# Fitting a helical minibinder to ribosomal protein uL22

A protein surface that mixes oily side chains with lysines and amides poses a chemical problem: a binder must cover the nonpolar parts without cutting the polar groups off from water or a hydrogen-bonding partner. Here that surface is a mostly helical site on large ribosomal subunit protein uL22 from Candidatus Curtissbacteria, and the binder is a 68-residue minibinder. All structures and binding effects described here are computed predictions, not measurements.

Target sequence: MNQITAYAKNIRISGQKIFLVVNQIKKMKPTDAVKILDFVPNKSSKIIKKVLLSAMANARNNFGHKDESLLIKEIIISKGPVFKRSRAVARGRVHPILKRTTHIKVILEAEETKEVPKAPEVSKGEDPKSNIKNQKSK

Starting binder: SDYEEYLAYQRMERALNRGMARFMRAARRYERAVARGASRRVIRRARSRLRRALKGLIRAMGVLLNDD

Structure prediction before any mutation:
């Protein structure tokens, strides 16, 4: 079974907060998660949605899996780089700002492992004399 | 203290878990009503409850993900 992955870097949100949300959405199908995140109007939800959509597109492009057949196998949260910023403020001086980031890796899997041999099912259903010759020889 | 932060984190986790559970229950109820061919009134009521549960879940996620 092939794992489908996608990755998003440098999300500016607390790892604790994003962990709580992704723990809930990984219990649902990617299609449902995307729909829910589409209604959450902030930057972090858009990024989570984009990484899910990217993984779903990879599954479709590389293996022909339908969006509805995909399951979330895992969502991994890791710490990203900390950016050190020094800003000149109008009345102040330069002061340091630390910007913490989080990385997200999405791993999907297909709910079914046997769907692509469906060319024969298009019109005939199952034909034993089908031309899947490797099936019988090997 | 760290204990108070731990308790606050647990409260947020429980609230999100409850919101998800309510949404999943409403969704299942709606799906079952449609599958068994329930009356239009029953299906409309189930859909209204599902919409409310979804709004609650979306709000809870938005608060947690709101980080400028």
């Amino acid at each position: 079974m092939n794992q489908i992955t996608a990755y998003a870097k440098n999300i500016r949100i607390s790892g604790q907060k994003i962990f709580l949300v992704v723990n809930q959405i990984k219990k649902m199908k990617p299609t449902d998660a995307v729909k829910i995140l589409d209604f959450v109007p902030n930057k972090s939800s858009k990024i989570i949605k984009k990484v899910l959509l990217s993984a779903m597109a990879n599954a479709r492009n590389n293996f022909g899996h339908k969006d509805e057949s995909l399951l979330i196998k895992e969502i991994i949260i890791s710490k990203g780089p900390v950016f050190k910023r020094s800003r000149a403020v109008a009345r102040g001086r330069v002061h340091p700002i630390l910007k913490r980031t989080t990385h997200i890796k999405v791993i999907l899997e297909a709910e079914e492992t046997k769907e692509v041999p469906k060319a024969p099912e298009v019109s005939k259903g199952e034909d034993p004399k089908s031309n899947i010759k490797n099936q019988k020889s090997k | 203290s760290d204990y108070e932060e731990y308790l606050a984190y647990q409260r947020m986790e429980r609230a999100l878990n409850r919101g998800m559970a309510r949404f999943m229950r409403a969704a299942r109820r709606y799906e079952r009503a449609v599958a068994r061919g329930a009356s239009r009134r029953v299906i409309r009521r189930a859909r209204s409850r599902l919409r409310r549960a979804l709004k609650g879940l979306i709000r809870a996620m938005g608060v947690l993900l709101n980080d400028d």

Edits always refer to the binder. Each mutant is built on the running best, initially the starting design, and compared with it.

## 1. M20L

Q: What does M20L do in the binder's first helix?

A: Predicted binding is reduced. Binder M20 rests against target Q24 and M28, whereas the leucine mutant cannot be placed reliably. Methionine's longer, unbranched chain may fit this spot better, and it stays.

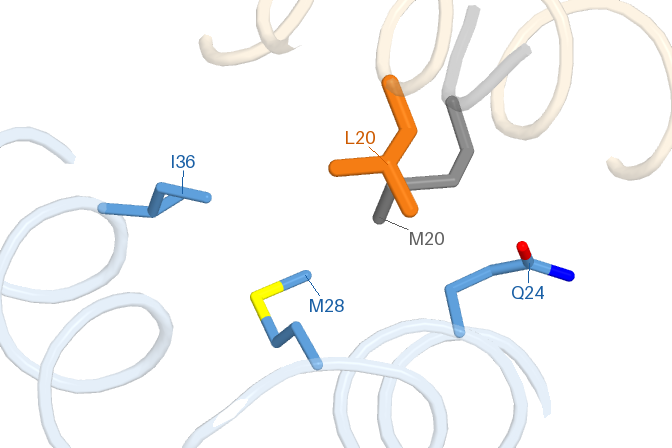
M20L beside target Q24, M28 and I36, with the old side chain gray, the new one orange and target residues blue. Here and below, any dashes link polar atoms that lie close in one sampled model; only those that persist from model to model count as bonds in the text.

## 2. I58A

Q: How does I58A, in the second helix, fare?

A: Predicted binding is essentially unchanged, so the edit is not kept. Alanine holds on to target F39 but loses V40, while binder L54 picks up F39, perhaps offsetting the loss.

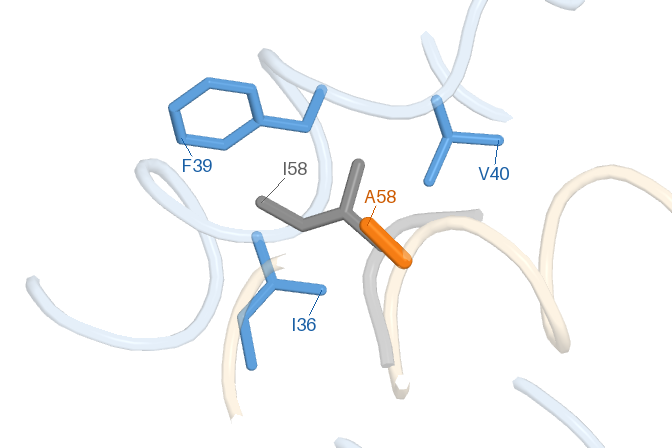
I58A near target I36, F39 and V40, with the old binder overlaid on the new pose.

## 3. L64E

Q: What happens when L64E introduces an acid?

A: It reduces predicted binding. Binder L64 touches target K17 and V21, but the mutant has no dependable pose. Although a lysine is nearby, burying a carboxylate beside valine probably costs too much.

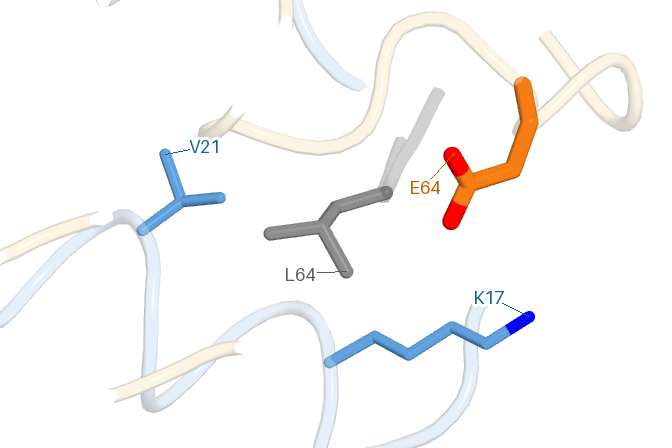
L64E overlaid on the earlier pose, near target K17 and V21.

## 4. L16E+I58W

Q: What comes of editing both helices with L16E+I58W?

A: Predicted binding is reduced. Binder L16 lies against target L20, V21 and Q24, and binder I58 against target F39 and V40. The mutant's placement is uncertain; the new charge, the bulky ring or both could be responsible.

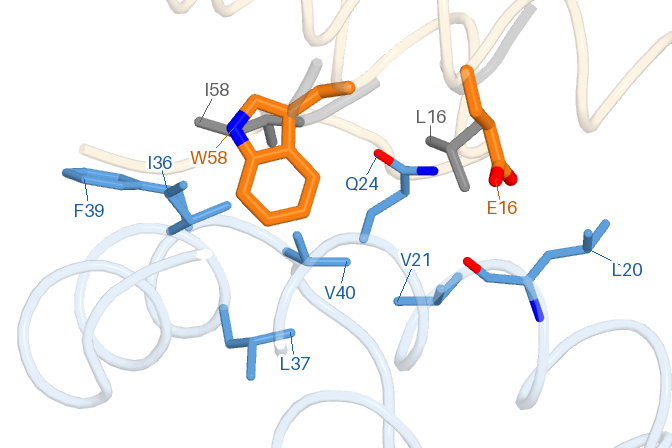
L16E+I58W on the earlier pose, with target L20, V21, Q24, F39 and V40.

## 5. G62Y+L65Q

Q: Does G62Y+L65Q make a difference?

A: The pair reduces predicted binding, leaving the start as the running best. Binder G62 only grazes target V40 and N42, while binder L65 nestles among target I18, V21, S44, S45 and I48. No clear pose emerges for the mutant, possibly because tyrosine crowds the interface or glutamine is too polar.

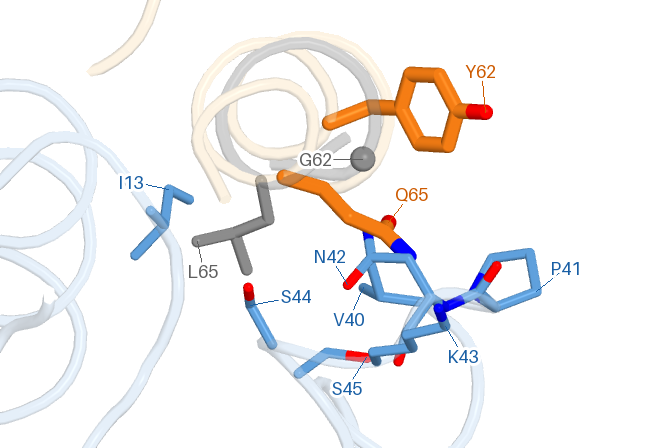
G62Y+L65Q on the earlier pose, with target V40, N42, S44 and S45.

## 6. D67H

Q: What does D67H do in the binder's tail?

A: Predicted binding is greatly improved, and this mutant becomes the running best. Aspartate touches target I13 and hydrogen-bonds to its backbone; histidine instead bonds through its own backbone to target K17. Binder N66 gains a hydrogen bond to target N42, and binder Y9 reaches target K17. Meanwhile, binder Y9 and L16 leave target L20, and binder I58 leaves target V40. Replacing the acid may let the binder settle differently.

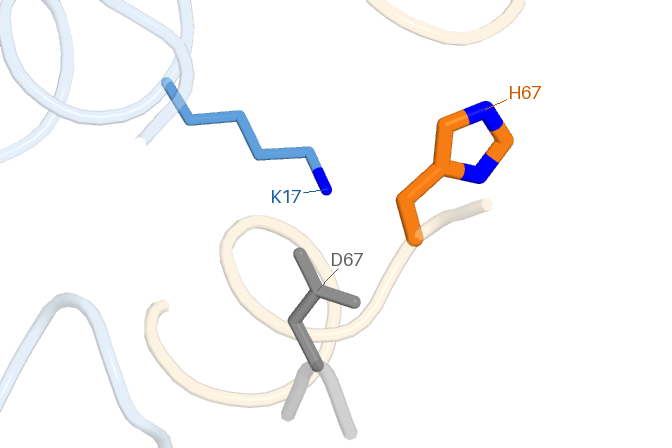
D67H and target K17, with the old binder overlaid on the new pose.

## 7. L64K

Q: With H67 carried forward, how does L64K fare?

A: Predicted binding is sharply reduced. Binder L64 now sits against target L20, and the lysine mutant finds no reliable placement. Together with L64E, this suggests that neither sign of charge suits the position.

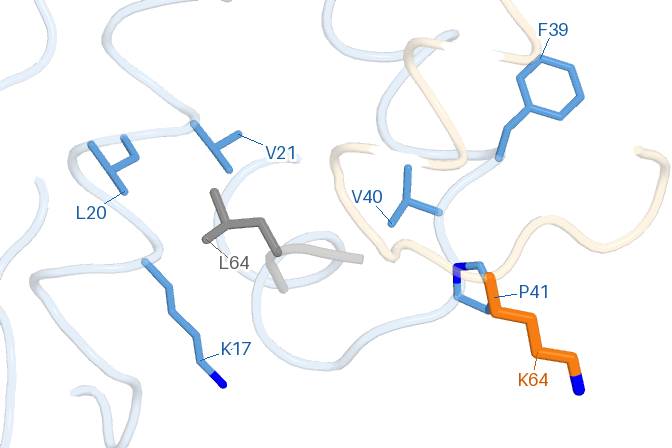
L64K on the earlier pose, with target residues including K17, L20 and V21.

## 8. L64R

Q: What about L64R?

A: This also greatly reduces predicted binding. Leucine's contact with target L20 gives way to an uncertain pose. Arginine's long, charged side chain probably suits this nonpolar contact poorly, and target K17 may repel it.

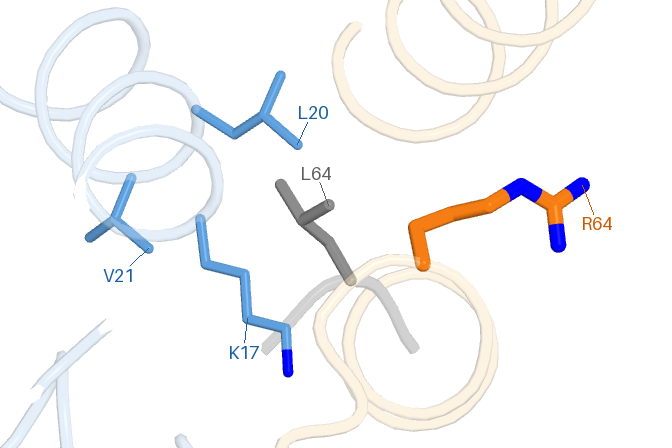
L64R beside target K17, L20 and V21.

## 9. L65Y

Q: What follows when L65Y adds an aromatic ring?

A: Predicted binding is much reduced. Binder L65 touches target K17, V21 and N42, and its backbone hydrogen-bonds to N42. The tyrosine mutant lacks a trustworthy pose, plausibly because the rigid ring cannot fit leucine's space.

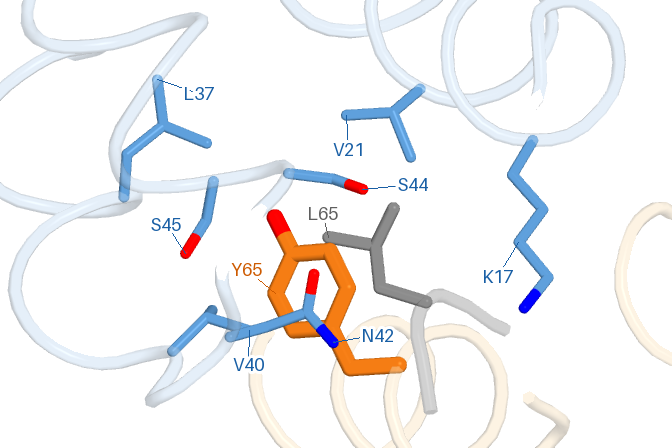
L65Y on the earlier pose, with target K17, V21, N42 and S45.

## 10. L54M

Q: How does L54M affect the design?

A: It improves predicted binding and joins the running best. Methionine only brushes target I36, which leucine contacts more fully, so the benefit may be indirect: binder M20, F23 and I58 gain contacts with target K27, D32 and I36, respectively.

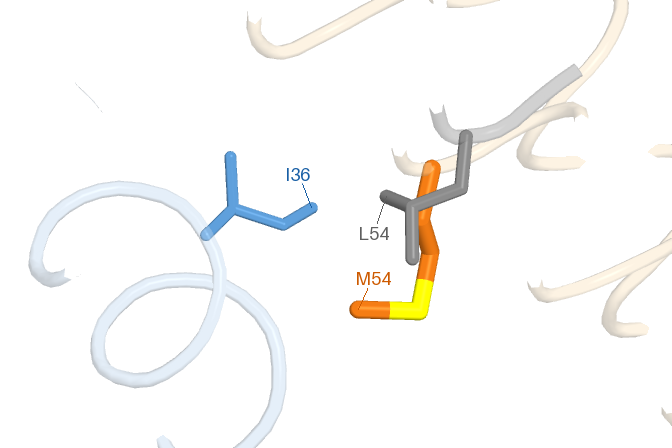
L54M next to target I36.

## 11. M24Y+M61V

Q: With M54 and H67 in place, what does M24Y+M61V do?

A: Predicted binding is greatly reduced. Tyrosine keeps methionine's contacts with target K27 and M28 and adds hydrogen bonds to their backbones. Valine retains target V21 and V40 but loses I25 and I36. Binder L16, F23 and N66 also lose contacts, although M54 settles onto target I36. The shorter valine may leave a gap, but neither edit is tested alone.

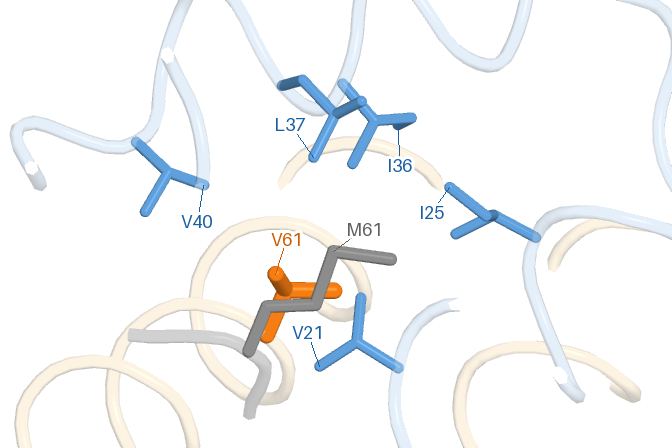
M61V among target V21, I25, I36 and V40.

## 12. E13M

Q: What is the effect of removing a charge with E13M?

A: Predicted binding is strongly reduced. Both side chains touch target L20; elsewhere, binder M20 loses target K27 and binder M54 gains target I36. These small shifts do not explain so large an effect.

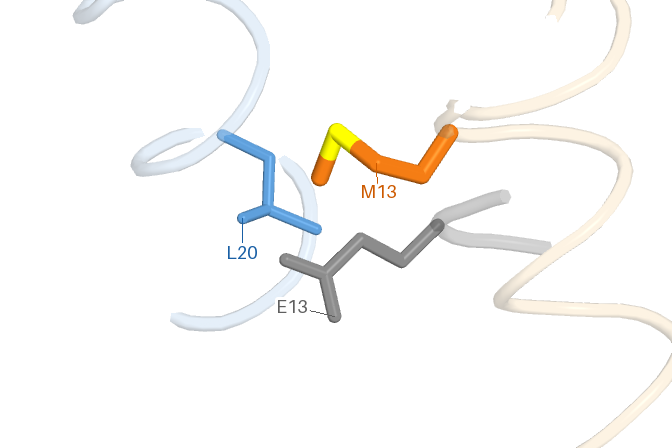
E13M beside target L20.

## 13. H67F

Q: Does swapping rings with H67F matter?

A: Predicted binding is about unchanged, and histidine stays. The backbone hydrogen bond to target K17 survives, though binder L16 loses target V21 and binder M20 loses target K27. Histidine's ring nitrogens therefore seem dispensable.

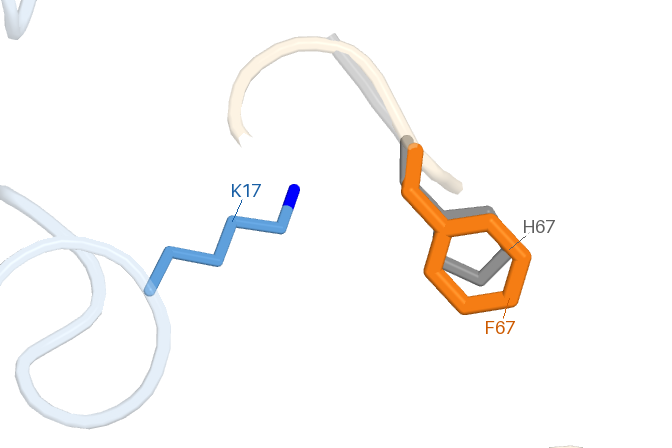
H67F next to target K17.

## 14. E13R+M61Q

Q: How does E13R+M61Q compare with the running best?

A: Its predicted binding is greatly reduced. Binder E13 touches target L20, and binder M61 sits among target V21, I25, I36 and V40; the mutant cannot be positioned with confidence. An amide in that oily cluster is a likely penalty, though arginine may contribute.

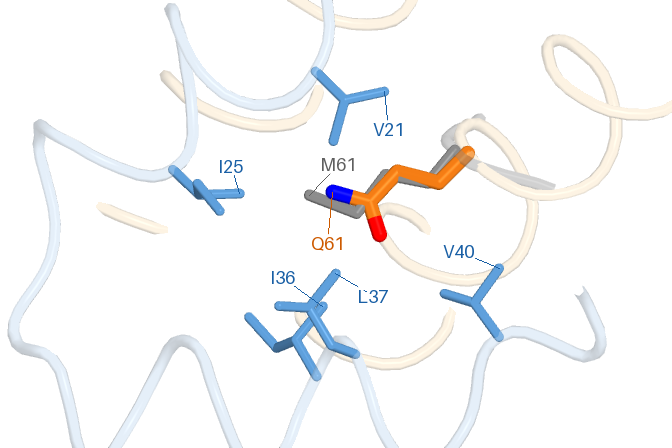
M61Q on the earlier pose, among target V21, I25, I36 and V40.

## 15. M20L+N66Y

Q: What results from M20L+N66Y?

A: The combination sharply reduces predicted binding. Binder M20 spans target Q24, K27 and M28, while binder N66 hydrogen-bonds to target N42 and the backbone of P41. The mutant has no settled pose. M20L alone is unfavorable in the starting design, and losing asparagine's amide may add to the cost.

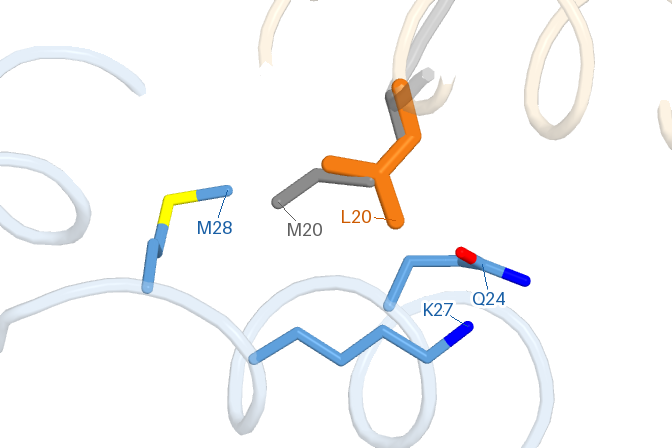
M20L beside target Q24, K27 and M28.

## 16. I58A+L64V

Q: What happens when I58A+L64V shrinks two side chains?

A: Predicted binding is greatly improved, and both edits enter the running best. Alanine keeps isoleucine's contacts with target I36, F39 and V40, while valine touches target K17 and V21 as well as L20. Binder Y9 and L16 regain target L20, and binder R51 reaches target F39. Binder L16 loses target V21, and binder L65 loses its backbone bond to target N42.

Smaller nonpolar residues may let the helix seat more closely. I58A alone makes little difference in the starting design, but that is a different background, so the credit stays with the pair.

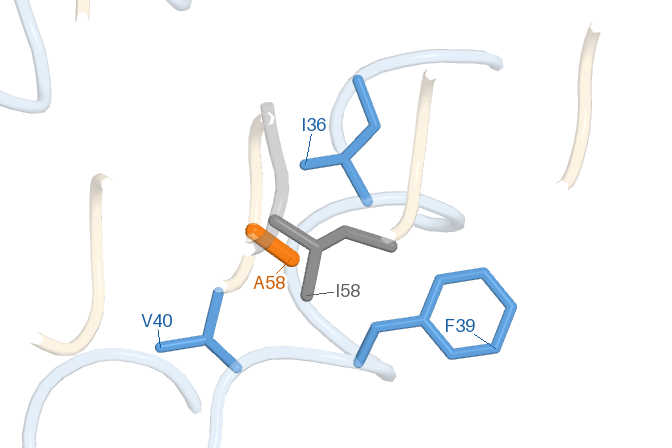
I58A against target I36, F39 and V40.

## 17. K55I

Q: On this background, what does K55I do?

A: It leaves predicted binding roughly unchanged and is not kept. Either side chain rests on target F39, while binder M61 loses target V40 in the mutant. Lysine's hydrocarbon stem may already supply what the ring needs.

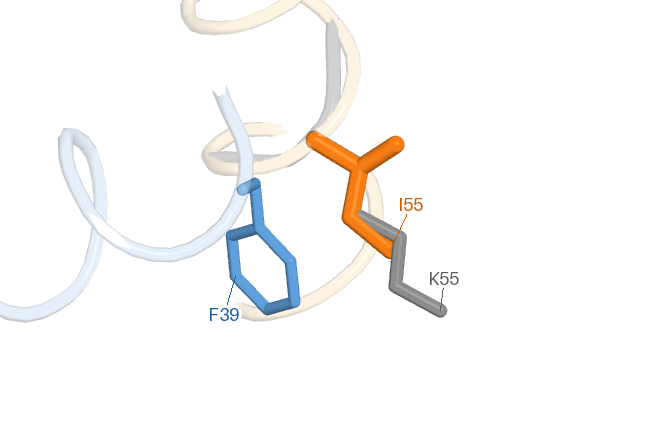
K55I and target F39, with the old binder overlaid on the new pose.

## 18. Y9F+N17E

Q: How does Y9F+N17E fare?

A: Predicted binding is effectively unchanged, so neither edit is adopted. Phenylalanine preserves tyrosine's contacts with target Q16, K17 and L20. Glutamate only skims target Q24, to which asparagine hydrogen-bonds, and binder M61 loses target V40. Neither the hydroxyl nor that bond appears essential, unless the edits offset each other.

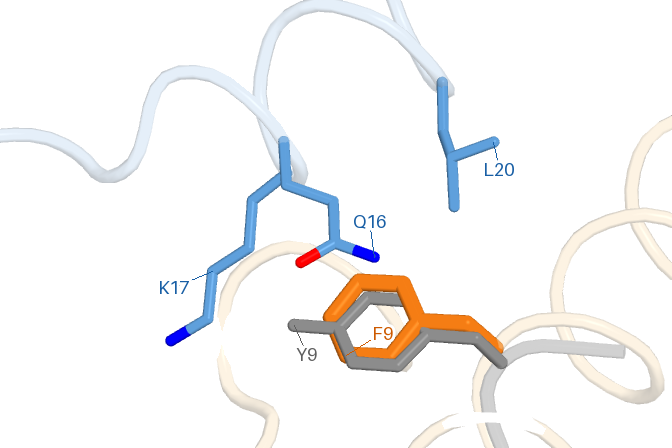
Y9F beside target Q16, K17 and L20.

## 19. E13G

Q: What happens when E13G removes a side chain?

A: Predicted binding is about unchanged, and the running best stands. Glycine gives up the contact with target L20, and binder M61 loses target V40. Glutamate thus seems unnecessary, which suggests that the E13M result reflects something about methionine rather than the missing charge.

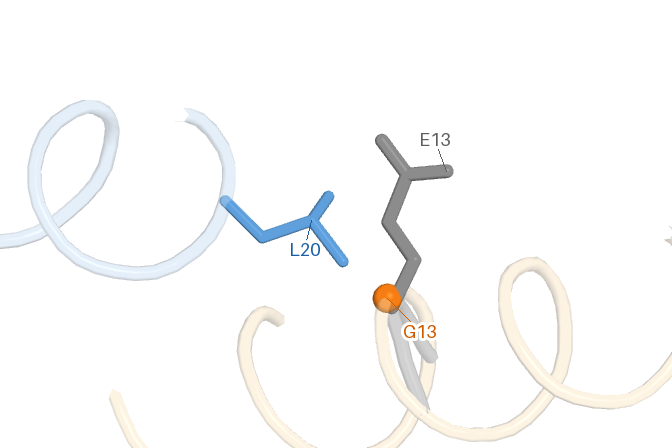
E13G near target L20.

## What this target wants from a binder

The best design overall is mutant 16, which carries L54M+I58A+L64V+D67H. Its predicted binding is greatly improved over the start, and its interface is modelled with confidence.

Final binder: SDYEEYLAYQRMERALNRGMARFMRAARRYERAVARGASRRVIRRARSRLRRAMKGLARAMGVVLNHD

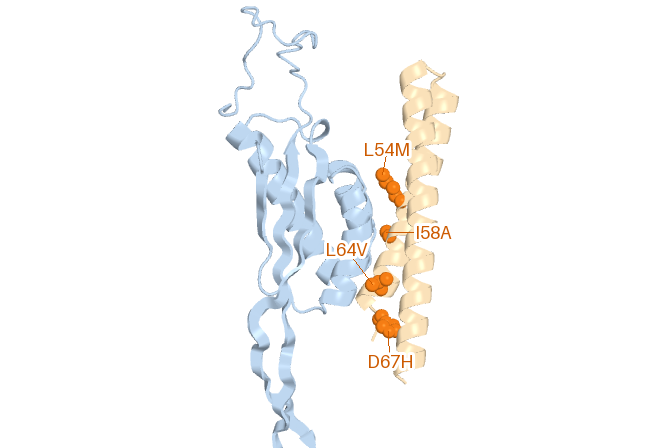
The final complex, with the target pale blue, the binder pale orange and side chains that differ from the start as orange spheres.

The predictions favor a nonpolar face of carefully sized residues on the binder's second helix. M61 reaches into the cluster of target V21, I25, I36 and V40, while binder L65 lies against target V21, N42 and S45. Flexible methionine is preferred to leucine at binder position 54, and small alanine and valine are favored together at 58 and 64.

On the first helix, the predictions favor methionine over leucine at position 20, facing target Q24, K27 and M28, while binder L16 and an aromatic ring at 9 cover target L20. Near the binder's end, N66 hydrogen-bonds to the target loop at P41 and N42. Binder position 67 does better with histidine than aspartate, and phenylalanine serves about as well as histidine.

The predictions argue against charge at binder position 64, tyrosine at 65 and methionine at 13, although 13 tolerates glycine. With less certainty, because the evidence comes from paired edits, they also disfavor shorter or polar residues at 61, glutamine at 65, an acid at 16 and bulky rings at 58, 62 or 66.